Recognition of a TlpA family disulfide reductase by a helical minibinder

A tryptophan just ahead of a pair of cysteines marked the binding site on the target, a bacterial TlpA family protein disulfide reductase. The binder was a miniprotein of 63 residues, with two helices joined by a loop. All structures were computed, and the effect of each mutation was inferred from those models rather than measured.

Target sequence: MGVLFLWMVMAFAAPEMIPTEDVDLVGRTAPPIQAQMMEGGDFSLESLRGSPVVLAFWASWCGPCRNELPALSELAKKRPEVKFFAVNVDREIPPAQRFLDQVKSELPVVWDQQSIALGSFQVLSMPTLFLIDKRGTVKFLKVGYGTASGLTDLEKALDELK

Starting binder: QLSEEEIRDILYDLMEAQQEEYQREFGYDFEGDDDDEDAYEEWQEYQRRAFRRLRRLRRALLQ

In silico complex, binder last:
């Protein structure tokens, strides 16, 4: 009763975008990431300076991630100057691989199985996406994904990069 | 005092549990309404509320 009642009361308020001030990364240098790619090889976020980077955090238990990753994969084809990565936070490979077998995504996958990047980027919901400019500054953050809005806000943020 | 690793583990477990609980309660209808924009937005609103609860917990654990 109490937990469901509290959620019902909060649900009557208009939904708000998660304030960027509470995440506190927009305008700051992105935390470093040192990890392995799921397909093999090392990943270093700092080695990508000189190019804009999109990081999309996802997990196999994330429903909307199934629609976001294919959309990002298609956008990546249209924006070859932007480096797109899907950051997987599953603790084990098989659930993540089953997810990837079910979606049409060609994005390279960074494996964050110890939740280090998840923690340093302060990710508390899936999906969460970051746009990092060529100097390593976080320019844009999006929590959640809806098919109606799609990637329109990300595309606008990409167009505004200088 | 909890270590940084222990805090990450706690928050991950709760994040996964909250999303799996929602999927169990509403995933049957959600699966049938995959192209239903209202269902996706309601799911996202649930996730935003869960996010705020986890953020409050994280703040408490880091103090």
């Amino acid at each position: 009763m109490g937990v469901l009642f509290l959620w019902m009361v909060m649900a009557f308020a208009a939904p708000e975008m998660i304030p960027t001030e509470d995440v506190d990364l927009v305008g700051r240098t992105a935390p470093p990431i040192q990890a392995q790619m799921m397909e093999g090889g090392d990943f270093s976020l700092e080695s990508l300076r000189g190019s804009p980077v999109v990081l999309a955090f996802w997990a196999s238990w994330c429903g909307p991630c199934r629609n976001e990753l294919p959309a990002l994969s298609e956008l990546a084809k249209k924006r070859p100057e932007v480096k797109f990565f899907a950051v997987n936070v599953d603790r084990e490979i098989p659930p993540a691989q089953r997810f990837l077998d079910q979606v049409k995504s060609e994005l390279p996958v960074v494996w964050d199985q110890q939740s280090i990047a998840l923690g340093s980027f302060q990710v508390l919901s899936m999906p969460t996406l970051f746009l990092i400019d060529k100097r390593g500054t976080v320019k844009f953050l999006k929590v959640g994904y809806g098919t109606a809005s799609g990637l329109t806000d990300l595309e606008k943020a990409l167009d505004e990069l200088k | 005092q909890l270590s940084e690793e222990e805090i990450r583990d706690i928050l991950y477990d709760l994040m996964e549990a909250q999303q799996e609980e929602y999927q169990r309660e509403f995933g049957y209808d959600f699966e049938g309404d995959d192209d239903d924009e209202d269902a996706y937005e309601e799911w996202q609103e649930y996730q935003r509320r869960a996010f705020r609860r986890l953020r409050r917990l994280r703040r408490a654990l880091l103090q």

At the start, binder Y12, M15, E16 and Q19 on the first helix surrounded that tryptophan, target W61, while the second helix covered target L124. Each design was made from the best so far, called the template, and compared with it.

1. D13W + R53E + R55Y changed an aspartate paired with target R91, an arginine with no steady contact, and another lying against target D22 and L124. The predicted complex was looser than the template's. The binder shifted, W13 and E53 found no steady partner, and Y55 moved to target I18 and T20. Losing the salt bridge and some packing on target L124 probably both mattered.

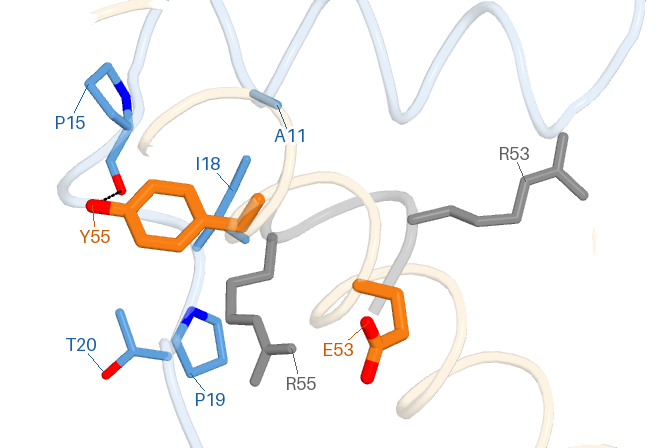
R55Y and R53E near target I18, P19 and T20, with the old binder overlaid on the new pose (old side chains gray, new ones orange, target residues blue). Dashes in these pictures mark polar contacts in a single prediction; the text goes by what most predictions agree on, which may be fewer bonds.

2. Q23R + Y46R replaced a glutamine that grazed target W61, C62 and G63 and a tyrosine with no steady contact. The predicted effect on binding was about neutral, and the template stayed. In a shifted pose, R23 hydrogen-bonded to the backbone of target W61 and R46 remained unengaged, so a new bond brought no evident gain.

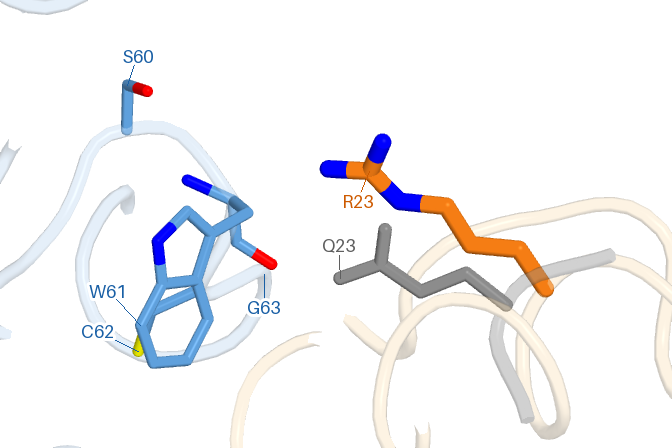
Q23R beside target S60, W61, C62 and G63.

3. M15F + Q19F altered two residues resting on target W61, the methionine also reaching target L118 and L124 to M126. The variant's modelled hold was looser than the template's. F15 kept the same neighbors and F19 added target C62 and P64, but the binder moved and its D9 lost a salt bridge to target R91. The rigid rings may have fitted only by displacing the helix.

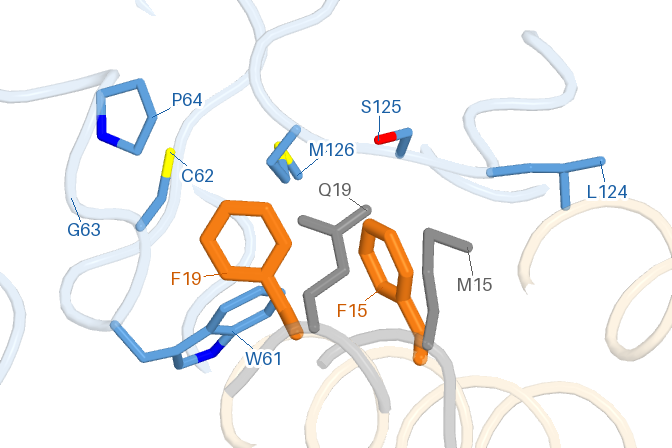
M15F and Q19F near target W61, P64 and L124 to M126, with the old binder overlaid on the new pose.

4. D35K + Y40E changed a loop aspartate with no steady contact and a tyrosine packed against target T147. The complex showed improved predicted binding, and this design became the template. E40 hydrogen-bonded to both the side chain and backbone of target T147, and a shift brought binder F30 onto target G63 and P64. K35 had no steady partner. A carboxylate plausibly suited this polar loop better than a ring, although neither mutation was tested alone.

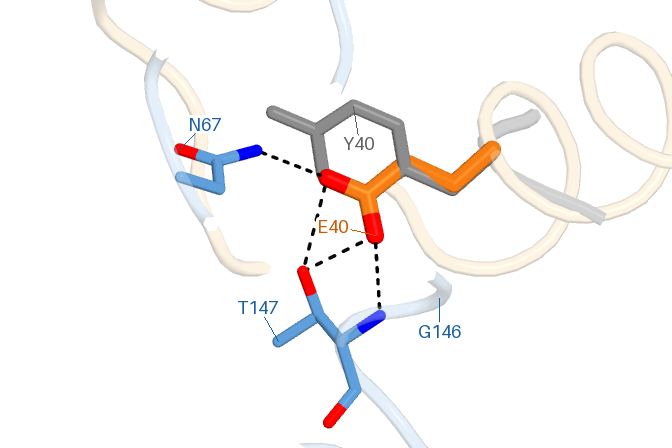
Y40E near target N67, G146 and T147, with the old binder overlaid on the new pose.

5. M15Y + Q19Y replaced the methionine lying among target W61, L118, L124 and S125 and the glutamine that touched target W61 and bonded to the M126 backbone. For predicted binding, the pair was very harmful. No reliable pose emerged, so new contacts could not be assigned. As with the phenylalanines, two rings may have been too bulky beside the tryptophan.

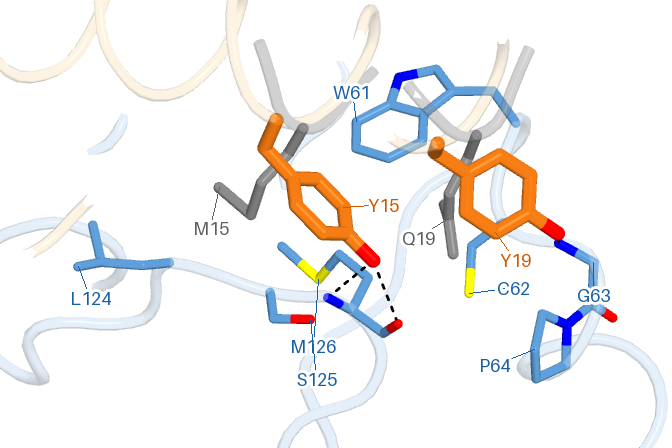
M15Y and Q19Y with target W61 to P64 and L124 to M126.

6. D9N + W43F + F51M changed residues that engaged target R91, P64, and L124 with S125, respectively. When they were introduced, predicted binding improved, and all were carried forward. N9 traded the salt bridge to target R91 for a hydrogen bond, F43 stayed on target P64, and M51 extended its reach to target V143. Binder Q23 also bonded to the target W61 backbone, and binder L62 met target T20. Smaller or more flexible side chains may have let the surfaces settle together.

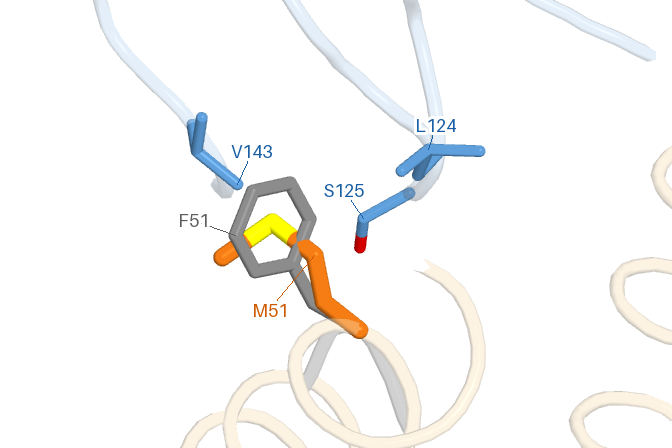
F51M against target L124, S125 and V143.

7. Q19T + R59K replaced a glutamine on target W61 and an arginine that only brushed target E21. The complex was predicted to be tighter, making this the new template. T19 still packed on target W61, K59 had no steady contact, and binder K35 gained a hydrogen bond to target N67. A compact residue may have fitted better beside the tryptophan, but the contacts did not establish which mutation helped.

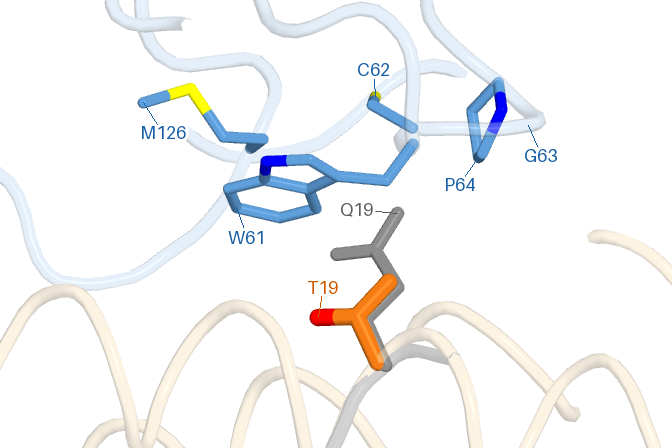
Q19T beside target W61 to P64 and M126.

8. E31D + Q47L changed a glutamate salt-bridged to target R66 and a glutamine bonded to the backbone of target M126. The computed effect on binding was strongly detrimental. The pose shifted, D31 had no steady contact, and L47 only skimmed target S125, M126, V143 and G144. Aspartate was probably too short for the bridge, and leucine's side chain could not hydrogen-bond.

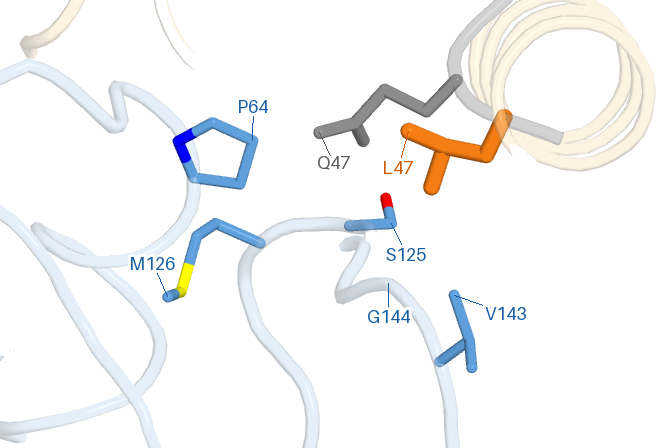
Q47L near target S125, M126, V143 and G144.

9. E40D + M51E altered the glutamate bonded to target T147 and the methionine on target L124, S125 and V143. Judged against the template, the predicted hold was looser. D40 made hydrogen bonds along target T147 to S149, and E51 kept the methionine's neighbors, but binder R8 lost target Q114 and I116. Placing a charge against leucine and valine may have cost more than the added bonds returned.

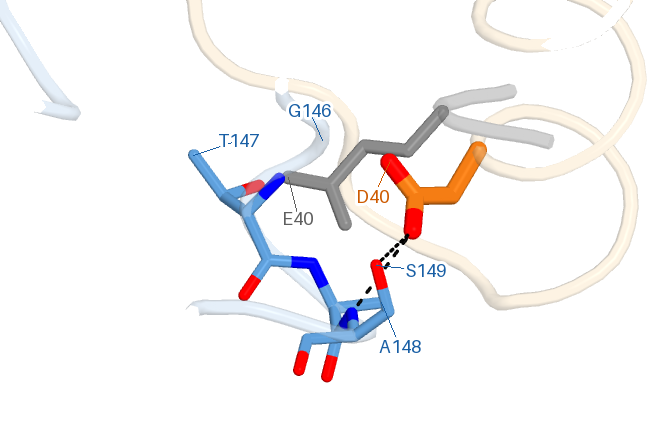
E40D along target G146 to S149, with the old binder overlaid on the new pose.

10. F30L + R58K replaced the ring on target G63 and P64 and an arginine that engaged target D22, Q122 and L124. Afterward, the complex showed greatly impaired predicted binding. L30 merely grazed target N67, while K58 kept only the salt bridge to target D22. Leucine apparently could not replace a flat ring against glycine and proline, and lysine preserved arginine's charge without its other interactions.

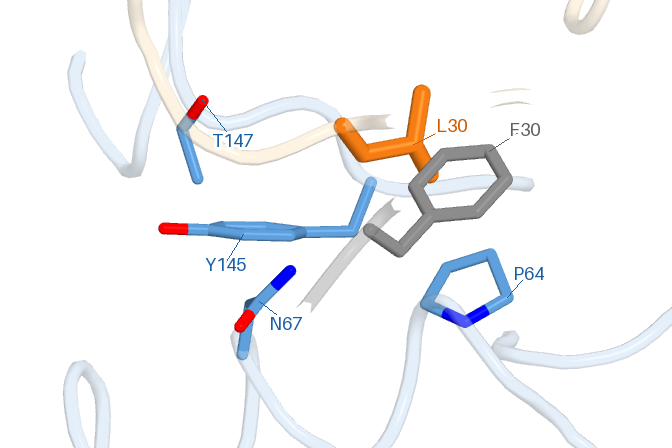
F30L near target P64, N67, Y145 and T147, with the old binder overlaid on the new pose.

11. F30L + E40K changed the same ring on target G63 and P64, along with the glutamate bonded to target T147. For modelled binding, the combination was severely harmful. Neither new residue held a steady contact, and the binder shifted. Lysine could not accept hydrogen bonds as the carboxylate had, so two anchors were probably lost together.

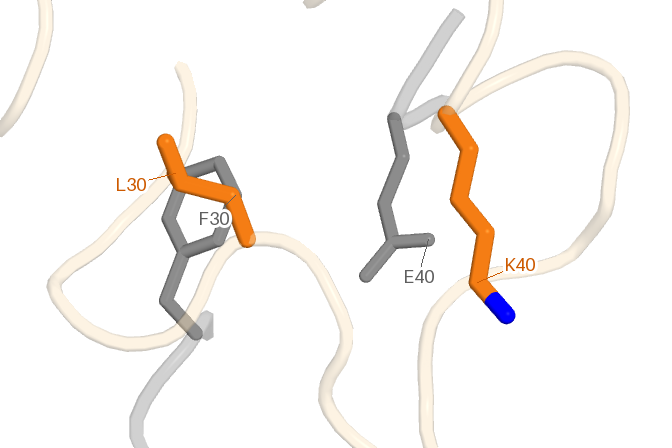
F30L and E40K, with the old binder overlaid on the new pose and no target residue close enough to draw.

12. K35D + F43W restored two starting residues, replacing the lysine bonded to target N67 and the phenylalanine on target P64. With these in the template, predicted binding was greatly weakened. W43 still packed on the proline, but D35 had no partner and binder E31 lost target R66. Another negative charge or a larger ring may have unsettled the binder's acidic loop.

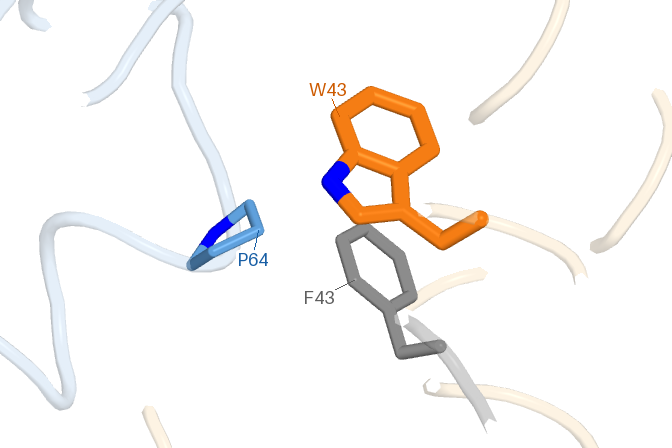
F43W against target P64.

13. L54Q + R55Q changed two residues covering target L124, the arginine also touching target D22. The complex was likely far looser than the template's. In a shifted pose, Q54 stayed on target L124, Q55 touched only target D22, and binder L11 lost the leucine too. Polar amides probably made a poorer cover for this hydrophobic side chain.

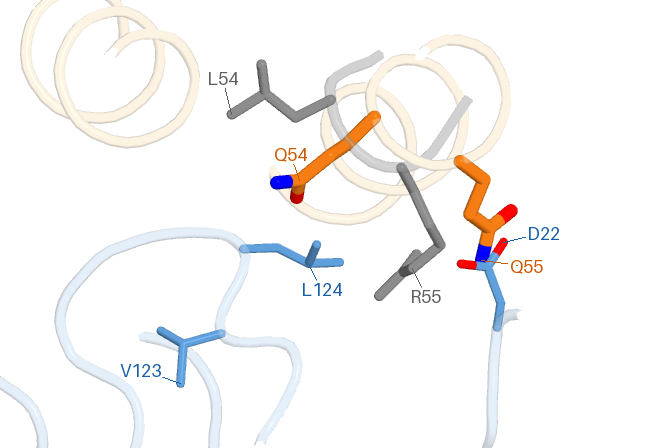
R55Q and L54Q near target D22, V123 and L124.

14. E31N + E40I removed the carboxylates that engaged target R66 and T147. The predicted effect was highly unfavorable. N31 formed a backbone-to-backbone hydrogen bond with target T147 in place of the salt bridge, and I40 made no steady contact. The new bond apparently could not make up for the lost polar anchors.

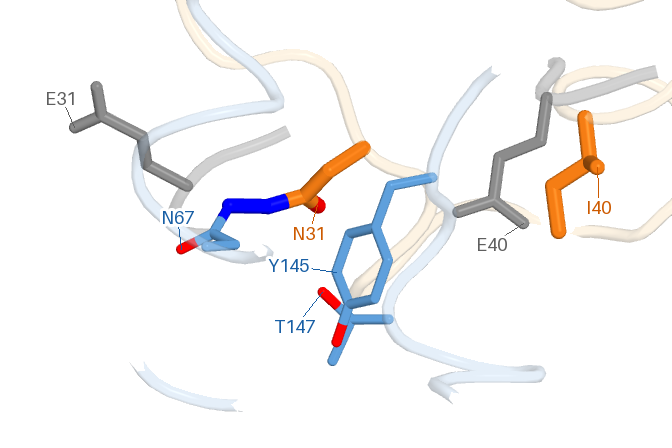
E31N and E40I near target N67, Y145 and T147, with the old binder overlaid on the new pose.

15. E4Y + Q47L replaced a glutamate with no steady contact and the glutamine bonded to the target M126 backbone. The variant's computed hold was much looser than the template's. Y4 only brushed target E16 and I18, and L47 scarcely reached target S125 and G144. This second loss with Q47L suggested that the backbone bond mattered, though the mutation was never isolated.

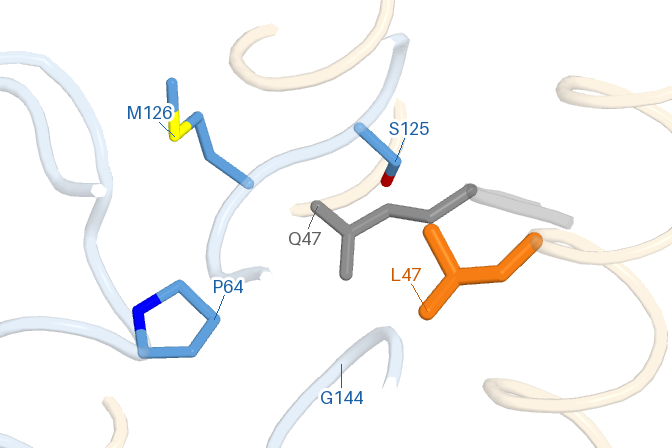
Q47L near target P64, S125, M126 and G144.

16. E37A + L62F changed residues packed on target A148 and T20, respectively. Following these mutations, predicted binding was impaired. Neither replacement kept a steady contact, and binder K35 lost target N67. Even these peripheral contacts seemed to contribute, and a larger side chain did not ensure more packing.

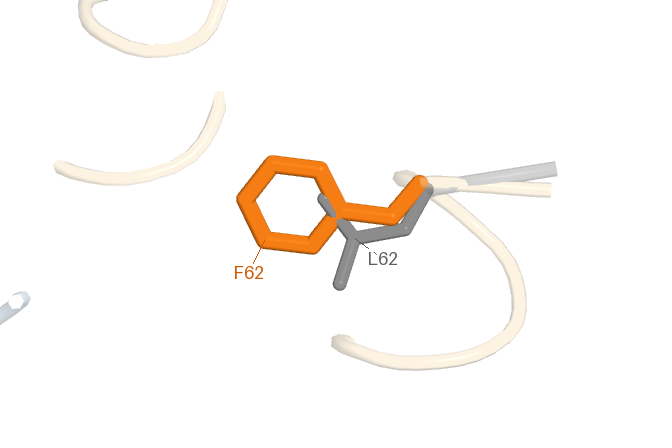
L62F, with the old binder overlaid on the new pose and no target residue close enough to draw.

17. E20A + E37N + E40L replaced glutamates that contacted target W61, A148 and T147, respectively. For predicted binding, the set was very harmful. A20 and N37 had no steady partners, and L40 just grazed target G146. Like isoleucine, leucine could not bond to the target's threonine, which probably compounded the lost packing.

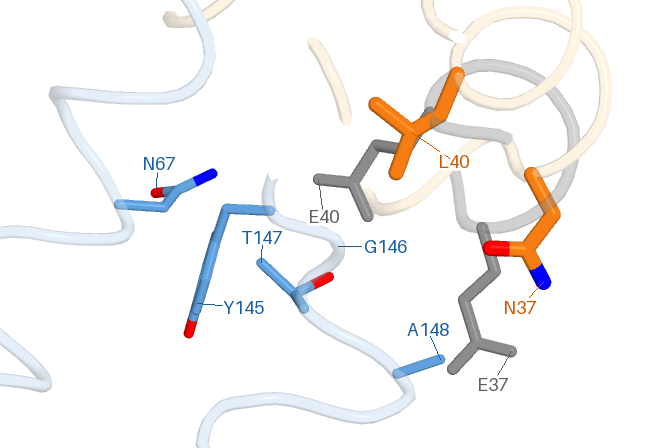
E40L and E37N near target N67 and Y145 to A148.

18. R8E + M15I changed an arginine that bonded to the target Q114 backbone and packed on target S115 and I116, and the methionine spanning target W61 and L124 to M126. When both were introduced, modelled binding weakened sharply. The pose shifted, E8 only skimmed target I18 and G119, and I15 kept just target W61 and L124. Glutamate could not donate arginine's hydrogen bond, and branched isoleucine probably lacked methionine's reach.

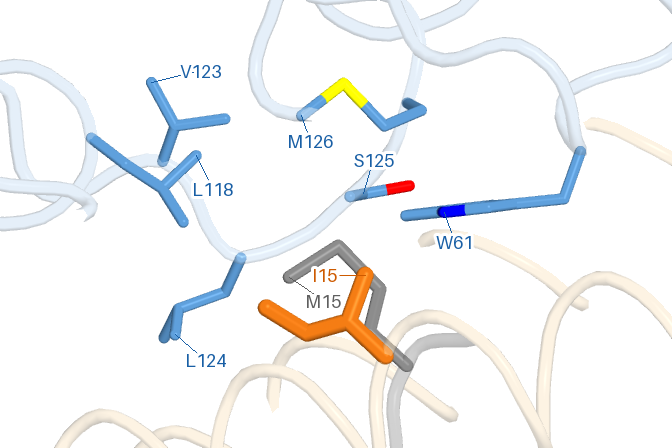
M15I among target W61, L118 and V123 to M126.

The best design overall was design 7, which carried D9N + Q19T + D35K + Y40E + W43F + F51M + R59K. It had a confidently modelled interface and was predicted to bind far better than the starting binder.

Final binder: QLSEEEIRNILYDLMEAQTEEYQREFGYDFEGDDKDEDAEEEFQEYQRRAMRRLRRLRKALLQ

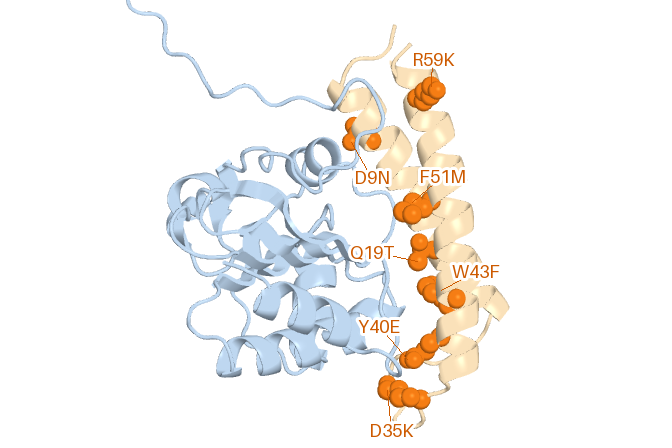
The final complex, with the target pale blue, the binder pale orange and side chains that differ from the start as orange spheres.

Because mutations came in groups, the preferences at single positions remained inferences. The predictions favored close, uncrowded packing around target W61, with binder Y12, a flexible methionine at 15 and a compact threonine at 19. They favored covering target L124 with binder L11, M51, L54 and the long arginines at 55 and 58, and target P64 with phenylalanines at 30 and 43.

Around this core, the predictions favored polar side chains of the right reach. Binder R8 and Q47 bonded to the target backbone at Q114 and M126, and binder N9 and D13 engaged target R91. Binder E31, K35 and E40 met target R66, N67 and T147, respectively. The models disfavored designs with paired rings at 15 and 19, polar replacements over target L124, lysine or aliphatic residues at 40, leucine at 30 or 47, or shorter stand-ins for E31 and R58.